Scientist: The target is a diguanylate cyclase phosphodiesterase domain-containing protein from Companilactobacillus: MSLQNIKEFSLLLHQYNIALVIDDVGTGSNTFDNIKFLLPYVDKIKLAMQNLRMENRAEEIPGYIAFWVKQAKKYCLDMVLEGVEDSNDQVLAEKFGIDLQQGYLYGKPSMV

The starting nanobody, numbered sequentially along its chain, is: EVQLVESGGGLVQAGGSLRLSCVASGIDLSDRYLAWYRQPPGNERDWVATIFDDITSYADSVKGRFTVSRDNAKNTLYLQMNSLEPEDTATYYCWDYEEDIWGQGTLVTVSS

Structure prediction before any mutation:
């Protein structure tokens, strides 16, 4: 898809109040290199912490969030953090001011 | 042309130390999302360490023994490996997340 086609498509969607969203940024086929040219034209990105956990890369999550927060600020994107599982994830999300609408996990009372 | 070149691999006895270097040309490594991976003989590539800005993360198997760092003046990413064990034997690769570019690797062999 050419850059001009992407721009025209984004303008069309905005006429109808349809947000353009990229899921699973930075994982799978949606590597930064593959999607970076789309970022000026999208409205929202979704960060998939569960994909990192499934790959035994959970310890990369703070850097992953920090990088994509930088991109979201640069391109004025909304962010959604998916796969919030515990209070540590909530602390990270609050630290970066991330919207917790999907996969949000409030701490359940511990039997400790 | 963007290139990453790893060096510093070699044969080392268990308990020893080694420092790997990854020198970049064609890009500036400052403030980039960079990683070290390793591929043990006959196995898949495994994540080792990540650095973004001042945030570093490590795989459980290397935590406390390996340190990732960056020298912006030399445009070089480092991996300091201490207390090496035979299971650390692998080809080590540096990776630039943002360009999705890998180096050619440097072989580390840890003898018992």
């Amino acid at each position: 898809m050419s850059l001009q086609n992407i721009k025209e498509f984004s303008l069309l969607l905005h006429q109808y109040n349809i947000a353009l969203v990229i899921d699973d940024v930075g994982t799978g086929s949606n590597t930064f290199d593959n999607i970076k040219f789309l970022l000026p034209y999208v409205d929202k990105i979704k960060l998939a912490m569960q994909n990192l956990r499934m790959e035994n890369r959970a310890e990369e999550i703070p850097g992953y969030i920090a990088f994509w927060v930088k991109q979201a600020k640069k391109y004025c994107l909304d962010m959604v953090l998916e796969g919030v599982e515990d209070s540590n994830d909530q602390v990270l999300a609050e630290k970066f001011g991330i919207d917790l609408q999907q996969g949000y996990l409030y701490g359940k009372p511990s039997m400790v | 042309e963007v290139q990453l070149v790893e060096s510093g691999g070699g044969l080392v006895q268990a308990g020893g130390s080694l420092r790997l270097s990854c020198v970049a040309s064609g890009i500036d490594l400052s403030d980039r999302y960079l990683a070290w991976y390793r591929q043990p003989p006959g196995n898949e590539r495994d994540w080792v360490a990540t650095i973004f800005d001042d945030i570093t993360s490590y795989a459980d198997s290397v935590k406390g023994r390996f340190t990732v760092s960056r020298d912006n003046a030399k445009n070089t990413l480092y991996l300091q490996m201490n207390s090496l064990e035979p299971e650390d034997t692998a080809t080590y690769y540096c990776w630039d997340y943002e360009e999705d570019i890998w180096g050619q690797g440097t072989l580390v062999t840890v003898s018992s």

Colleague: All structures and binding outcomes here are computational estimates, and none has been measured.

Scientist: What does Y to G at position 97 in the binder's CDR3 do?

Colleague: Predicted affinity falls. Y97 lies against target G26, F32 and F67 and hydrogen-bonds to W68. Glycine has no side chain to do either, and the variant has no reliable pose.

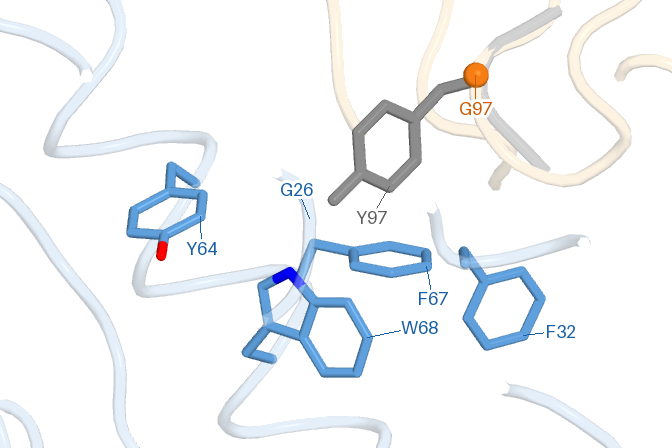
Y to G at position 97, overlaid on the earlier pose, with the old side chain gray, the new residue orange and target G26, F32, Y64, F67 and W68 blue. In every panel, a dashed line is a polar contact in that particular model; the text goes by what most predictions agree on, which may be fewer bonds.

Scientist: And next door, E to D at position 98?

Colleague: Predicted affinity falls, and the binding mode becomes uncertain. E98 rests against target F32 and F67. The shorter aspartate may hold its charge too near those nonpolar rings.

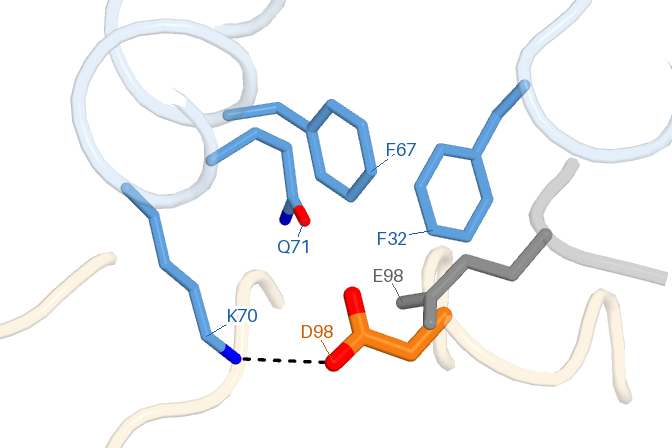
E to D at position 98, with target F32, F67, K70 and Q71.

Scientist: What about F to Y at position 52 in CDR2, with E to D at position 99 in CDR3?

Colleague: Predicted affinity rises, making this the running best. Y52 keeps contact with target A66 and F67 but lets go of K70. Like E99, D99 forms a salt bridge with target K36 while sitting near the like-charged D33. Elsewhere, binder Y33 and T50 gain packing against target E60, and binder W47 against R57. Neither mutation can take the credit alone.

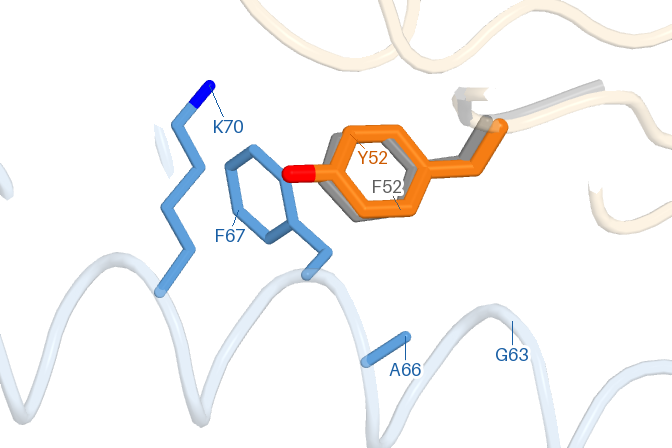
F to Y at position 52, with target G63, A66, F67 and K70.

Scientist: Suppose we combine Y to F at position 52 and Y to F at position 97.

Colleague: Predicted affinity falls sharply, with no trustworthy pose. Both rings remain, but their hydroxyls go. Losing Y97's hydrogen bond to target W68 may matter, though the reversal at 52 could contribute too.

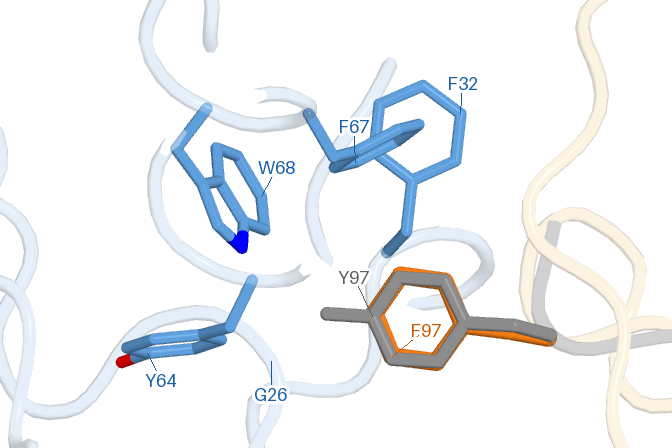
Y to F at position 97, with target G26, F32, Y64, F67 and W68.

Scientist: How about Y to D at position 33 in CDR1, plus D to G at position 99?

Colleague: There is a large fall in predicted affinity, and no clear placement. Binder Y33 hydrogen-bonds to target E60 and lies along G63, Y64 and F67. Aspartate would put a charge beside those rings and the acidic E60, while glycine gives up the K36 salt bridge. Either could be responsible.

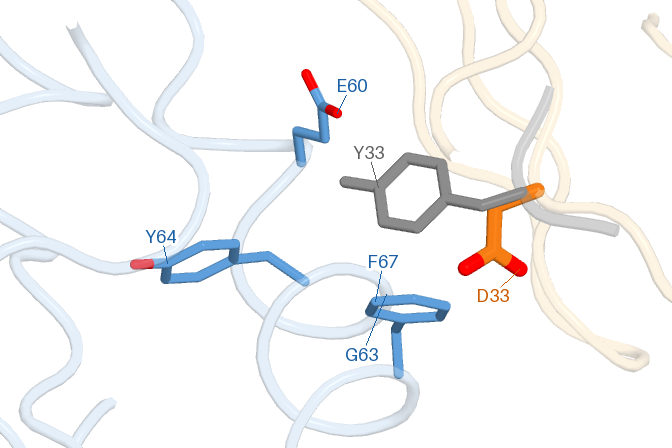
Y to D at position 33, overlaid on the earlier pose, with target E60, G63, Y64 and F67.

Scientist: What does Y to V at position 97 give?

Colleague: Predicted affinity falls steeply, leaving the pose unresolved. Valine is hydrophobic, but it probably cannot span target G26 and F67 as tyrosine does, and it cannot hydrogen-bond to W68.

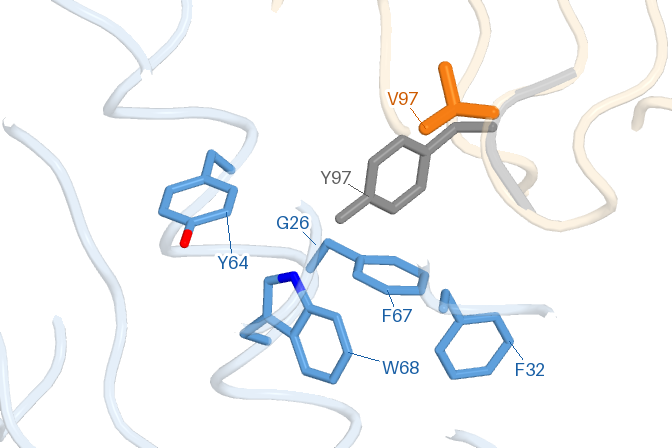
Y to V at position 97, overlaid on the earlier pose, with target G26, F32, Y64, F67 and W68.

Scientist: And Y to V at position 52 with D to E at position 99?

Colleague: Again predicted affinity falls a long way, with no dependable pose. Valine removes the ring that meets target A66 and F67. The starting design accommodates E99, so I suspect the valine, though it is not isolated.

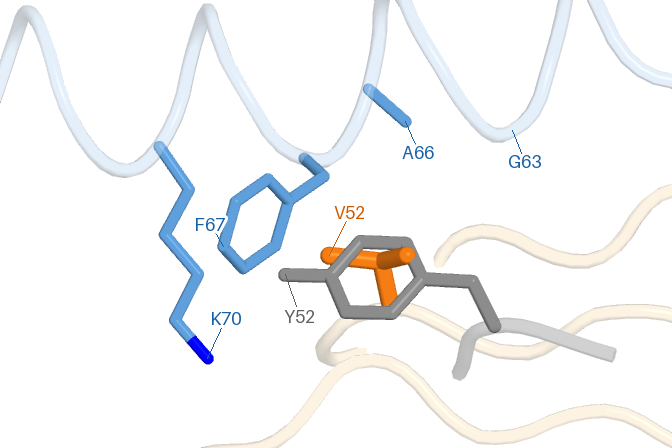
Y to V at position 52, with target G63, A66, F67 and K70.

Scientist: What about T to I at position 50 in CDR2?

Colleague: The fall in predicted affinity is large, and the nanobody has no settled position. T50 sits against target E60, and a bulkier side chain without a hydroxyl may be a poor neighbour for that carboxylate.

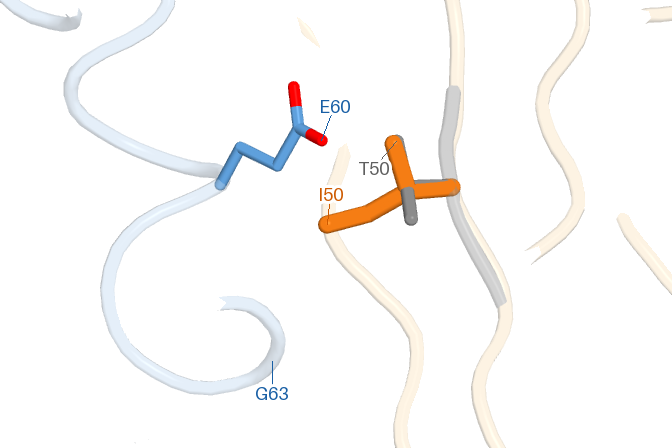
T to I at position 50, overlaid on the earlier pose, with target E60 and G63.

Scientist: How does E to N at position 98 fare?

Colleague: Predicted affinity rises, and this becomes the running best. N98 still touches target F32 and F67. It is about aspartate's size, so neutrality is plausibly what suits these rings. Binder D31 gains a salt bridge to target K70, and Y97 gains a hydrogen bond to the F32 backbone while losing the one to W68. Binder Y33 stops packing against E60.

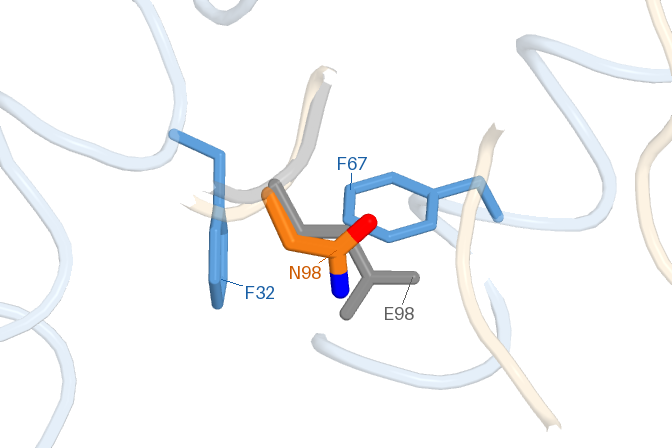
E to N at position 98, with target F32 and F67.

Scientist: Take Y to F at position 52 with Y to I at position 97.

Colleague: Predicted affinity falls heavily, and no convincing pose emerges. The Y52 contacts with target A66 and F67 need only a ring in the starting design, so suspicion leans toward position 97. Isoleucine is unlikely to match tyrosine's reach across G26, T31, F32 and F67, but the two effects are not separated.

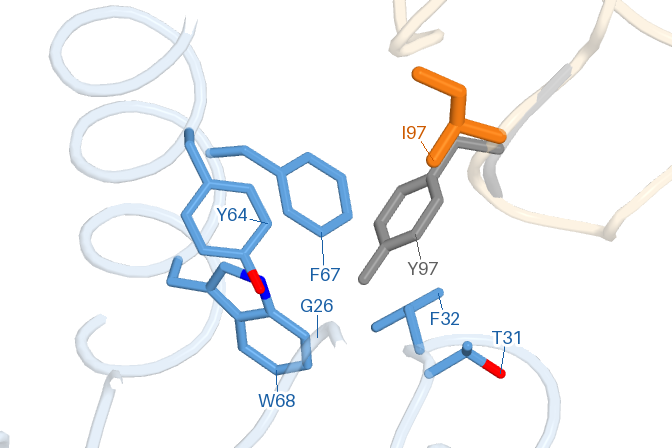
Y to I at position 97, overlaid on the earlier pose, with target G26, T31, F32, Y64, F67 and W68.

Scientist: And Y to F at position 52 with N to D at position 98?

Colleague: Predicted affinity falls markedly, and the pose is in doubt. Aspartate restores a charge beside target F32 and F67, which fits its earlier result, although losing the Y52 hydroxyl may share the blame.

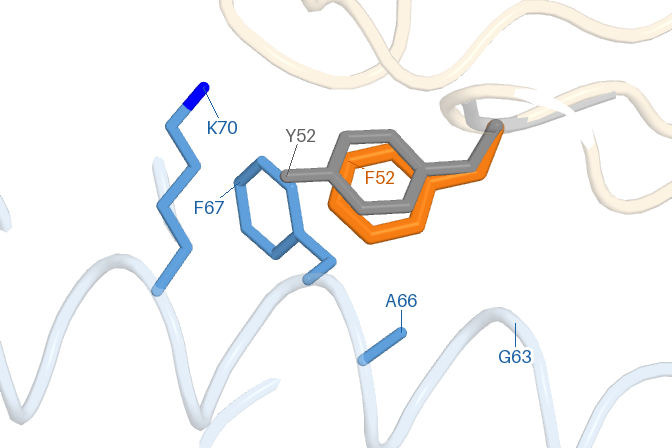
Y to F at position 52, overlaid on the earlier pose, with target G63, A66, F67 and K70.

Scientist: What happens with Y to L at position 33?

Colleague: Predicted affinity rises, so this variant is now the running best. Leucine keeps the packing against target Y64 and F67, giving up the G63 contact and the E60 hydrogen bond. Framework residues Y37 and W47 gain hydrogen bonds to target R57 and E60 respectively, and Y97 reaches Y64. A smaller hydrophobic side chain may let its neighbours settle closer.

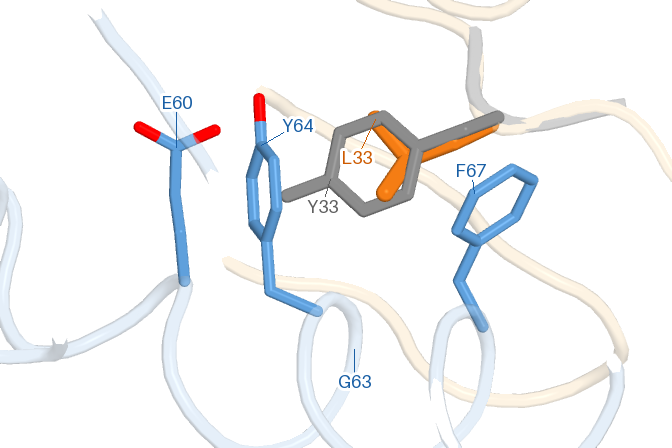
Y to L at position 33, with target E60, G63, Y64 and F67.

Scientist: And I to L at position 55 in CDR2?

Colleague: Predicted affinity falls substantially. I55 covers target P62 and G63, whereas leucine touches only P62. Binder W47 and T50 lose their hydrogen bonds to E60, and W47 leaves R57. New contacts, from binder Y37 to E60, W47 to E59 and Y52 to K70, apparently do not compensate. Isoleucine's branching may fit this helix surface better.

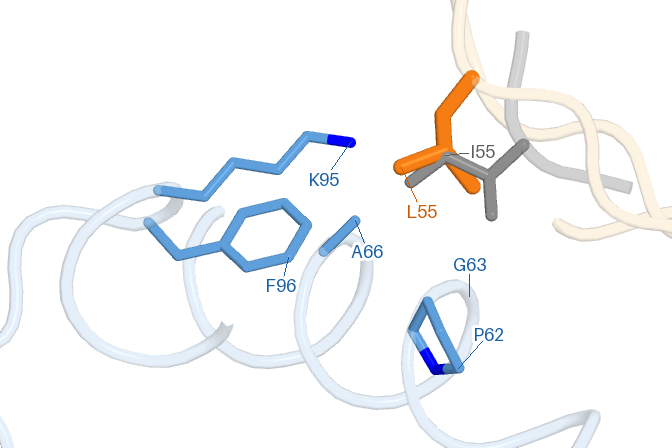
I to L at position 55, with target P62, G63, A66, K95 and F96.

Scientist: What about Y to E at position 97 and D to G at position 100?

Colleague: Predicted affinity falls far below the running best. E97 keeps target T31 and F32 but loses G26, Y64, F67 and W68. G100 removes a like-charge pairing with target D33, along with most of that contact. Binder N98 gains a backbone hydrogen bond to K36, but Y37 loses R57 and binder D60 approaches the acidic E59. The missing tyrosine is the likelier cause, given the other variants at 97.

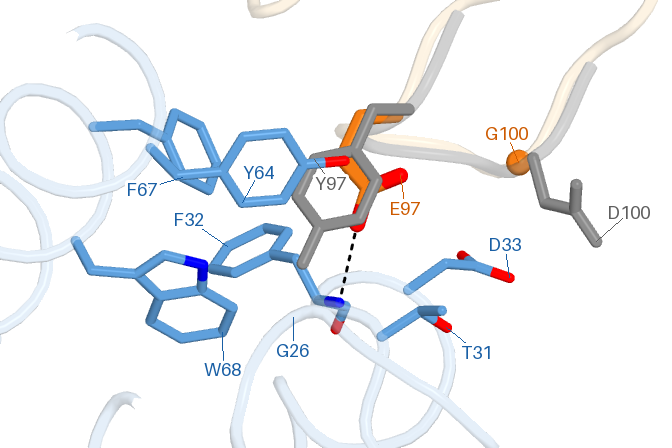
Y to E at position 97 and D to G at position 100, with target G26, T31, F32, D33, Y64, F67 and W68.

Scientist: Consider D to T at position 28 in CDR1 with D to E at position 53 in CDR2.

Colleague: Predicted affinity holds about level, and the running best stays. Position 28 makes no lasting target contact either way. E53 reaches target K70 for a salt bridge that D53 lacks.

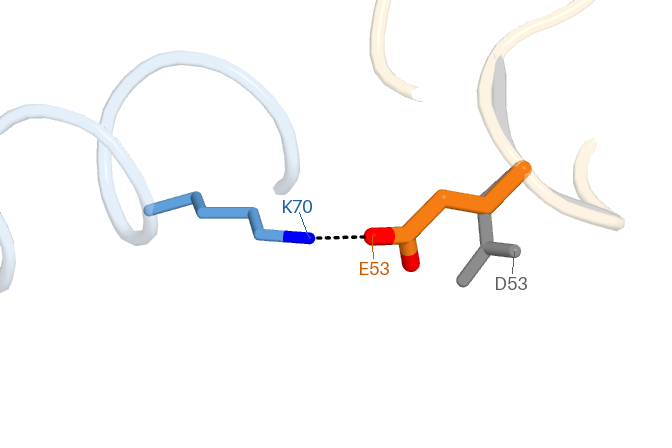
D to E at position 53, with target K70.

Scientist: And D to E at position 53 alone?

Colleague: Predicted affinity is essentially unchanged, so the mutation is not kept. The K70 salt bridge forms again, perhaps adding little because binder D31 already pairs with that lysine.

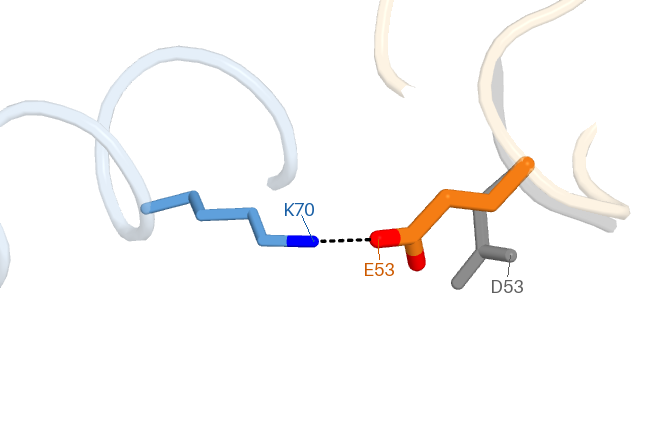
D to E at position 53, with target K70.

Scientist: Which design is best overall?

Colleague: The one combining Y to L at position 33, F to Y at position 52, E to N at position 98 and E to D at position 99. Its predicted affinity is far above the start's, and its modelled interface is confident: EVQLVESGGGLVQAGGSLRLSCVASGIDLSDRLLAWYRQPPGNERDWVATIYDDITSYADSVKGRFTVSRDNAKNTLYLQMNSLEPEDTATYYCWDYNDDIWGQGTLVTVSS

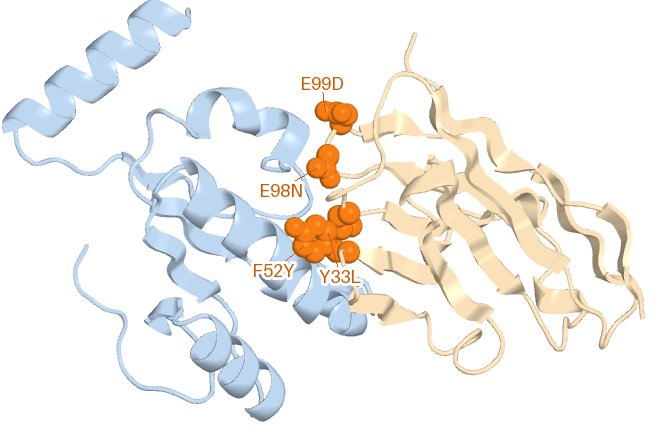
The final complex, with the target pale blue, the binder pale orange and side chains that differ from the start as orange spheres.

Scientist: So what does this target want from a binder?

Colleague: The predictions favor covering the aromatic patch of target F32, Y64 and F67. That means tyrosine at binder position 97, for broad packing and hydrogen bonds, leucine at 33, neutral asparagine at 98 and an aromatic ring at 52, with tyrosine in the best design. Isoleucine at 55 fits target P62 and G63.

Around that patch, they favor hydrogen bonds from binder T50 and W47 to target E60, and from Y37 to R57. Binder D31, K63 and D99 pair with target K70, E59 and K36 respectively. They argue against replacing Y97, putting aspartate beside the aromatic patch, or making the seemingly modest swaps to isoleucine at 50 and leucine at 55. An extra salt bridge to K70 brings no clear predicted gain.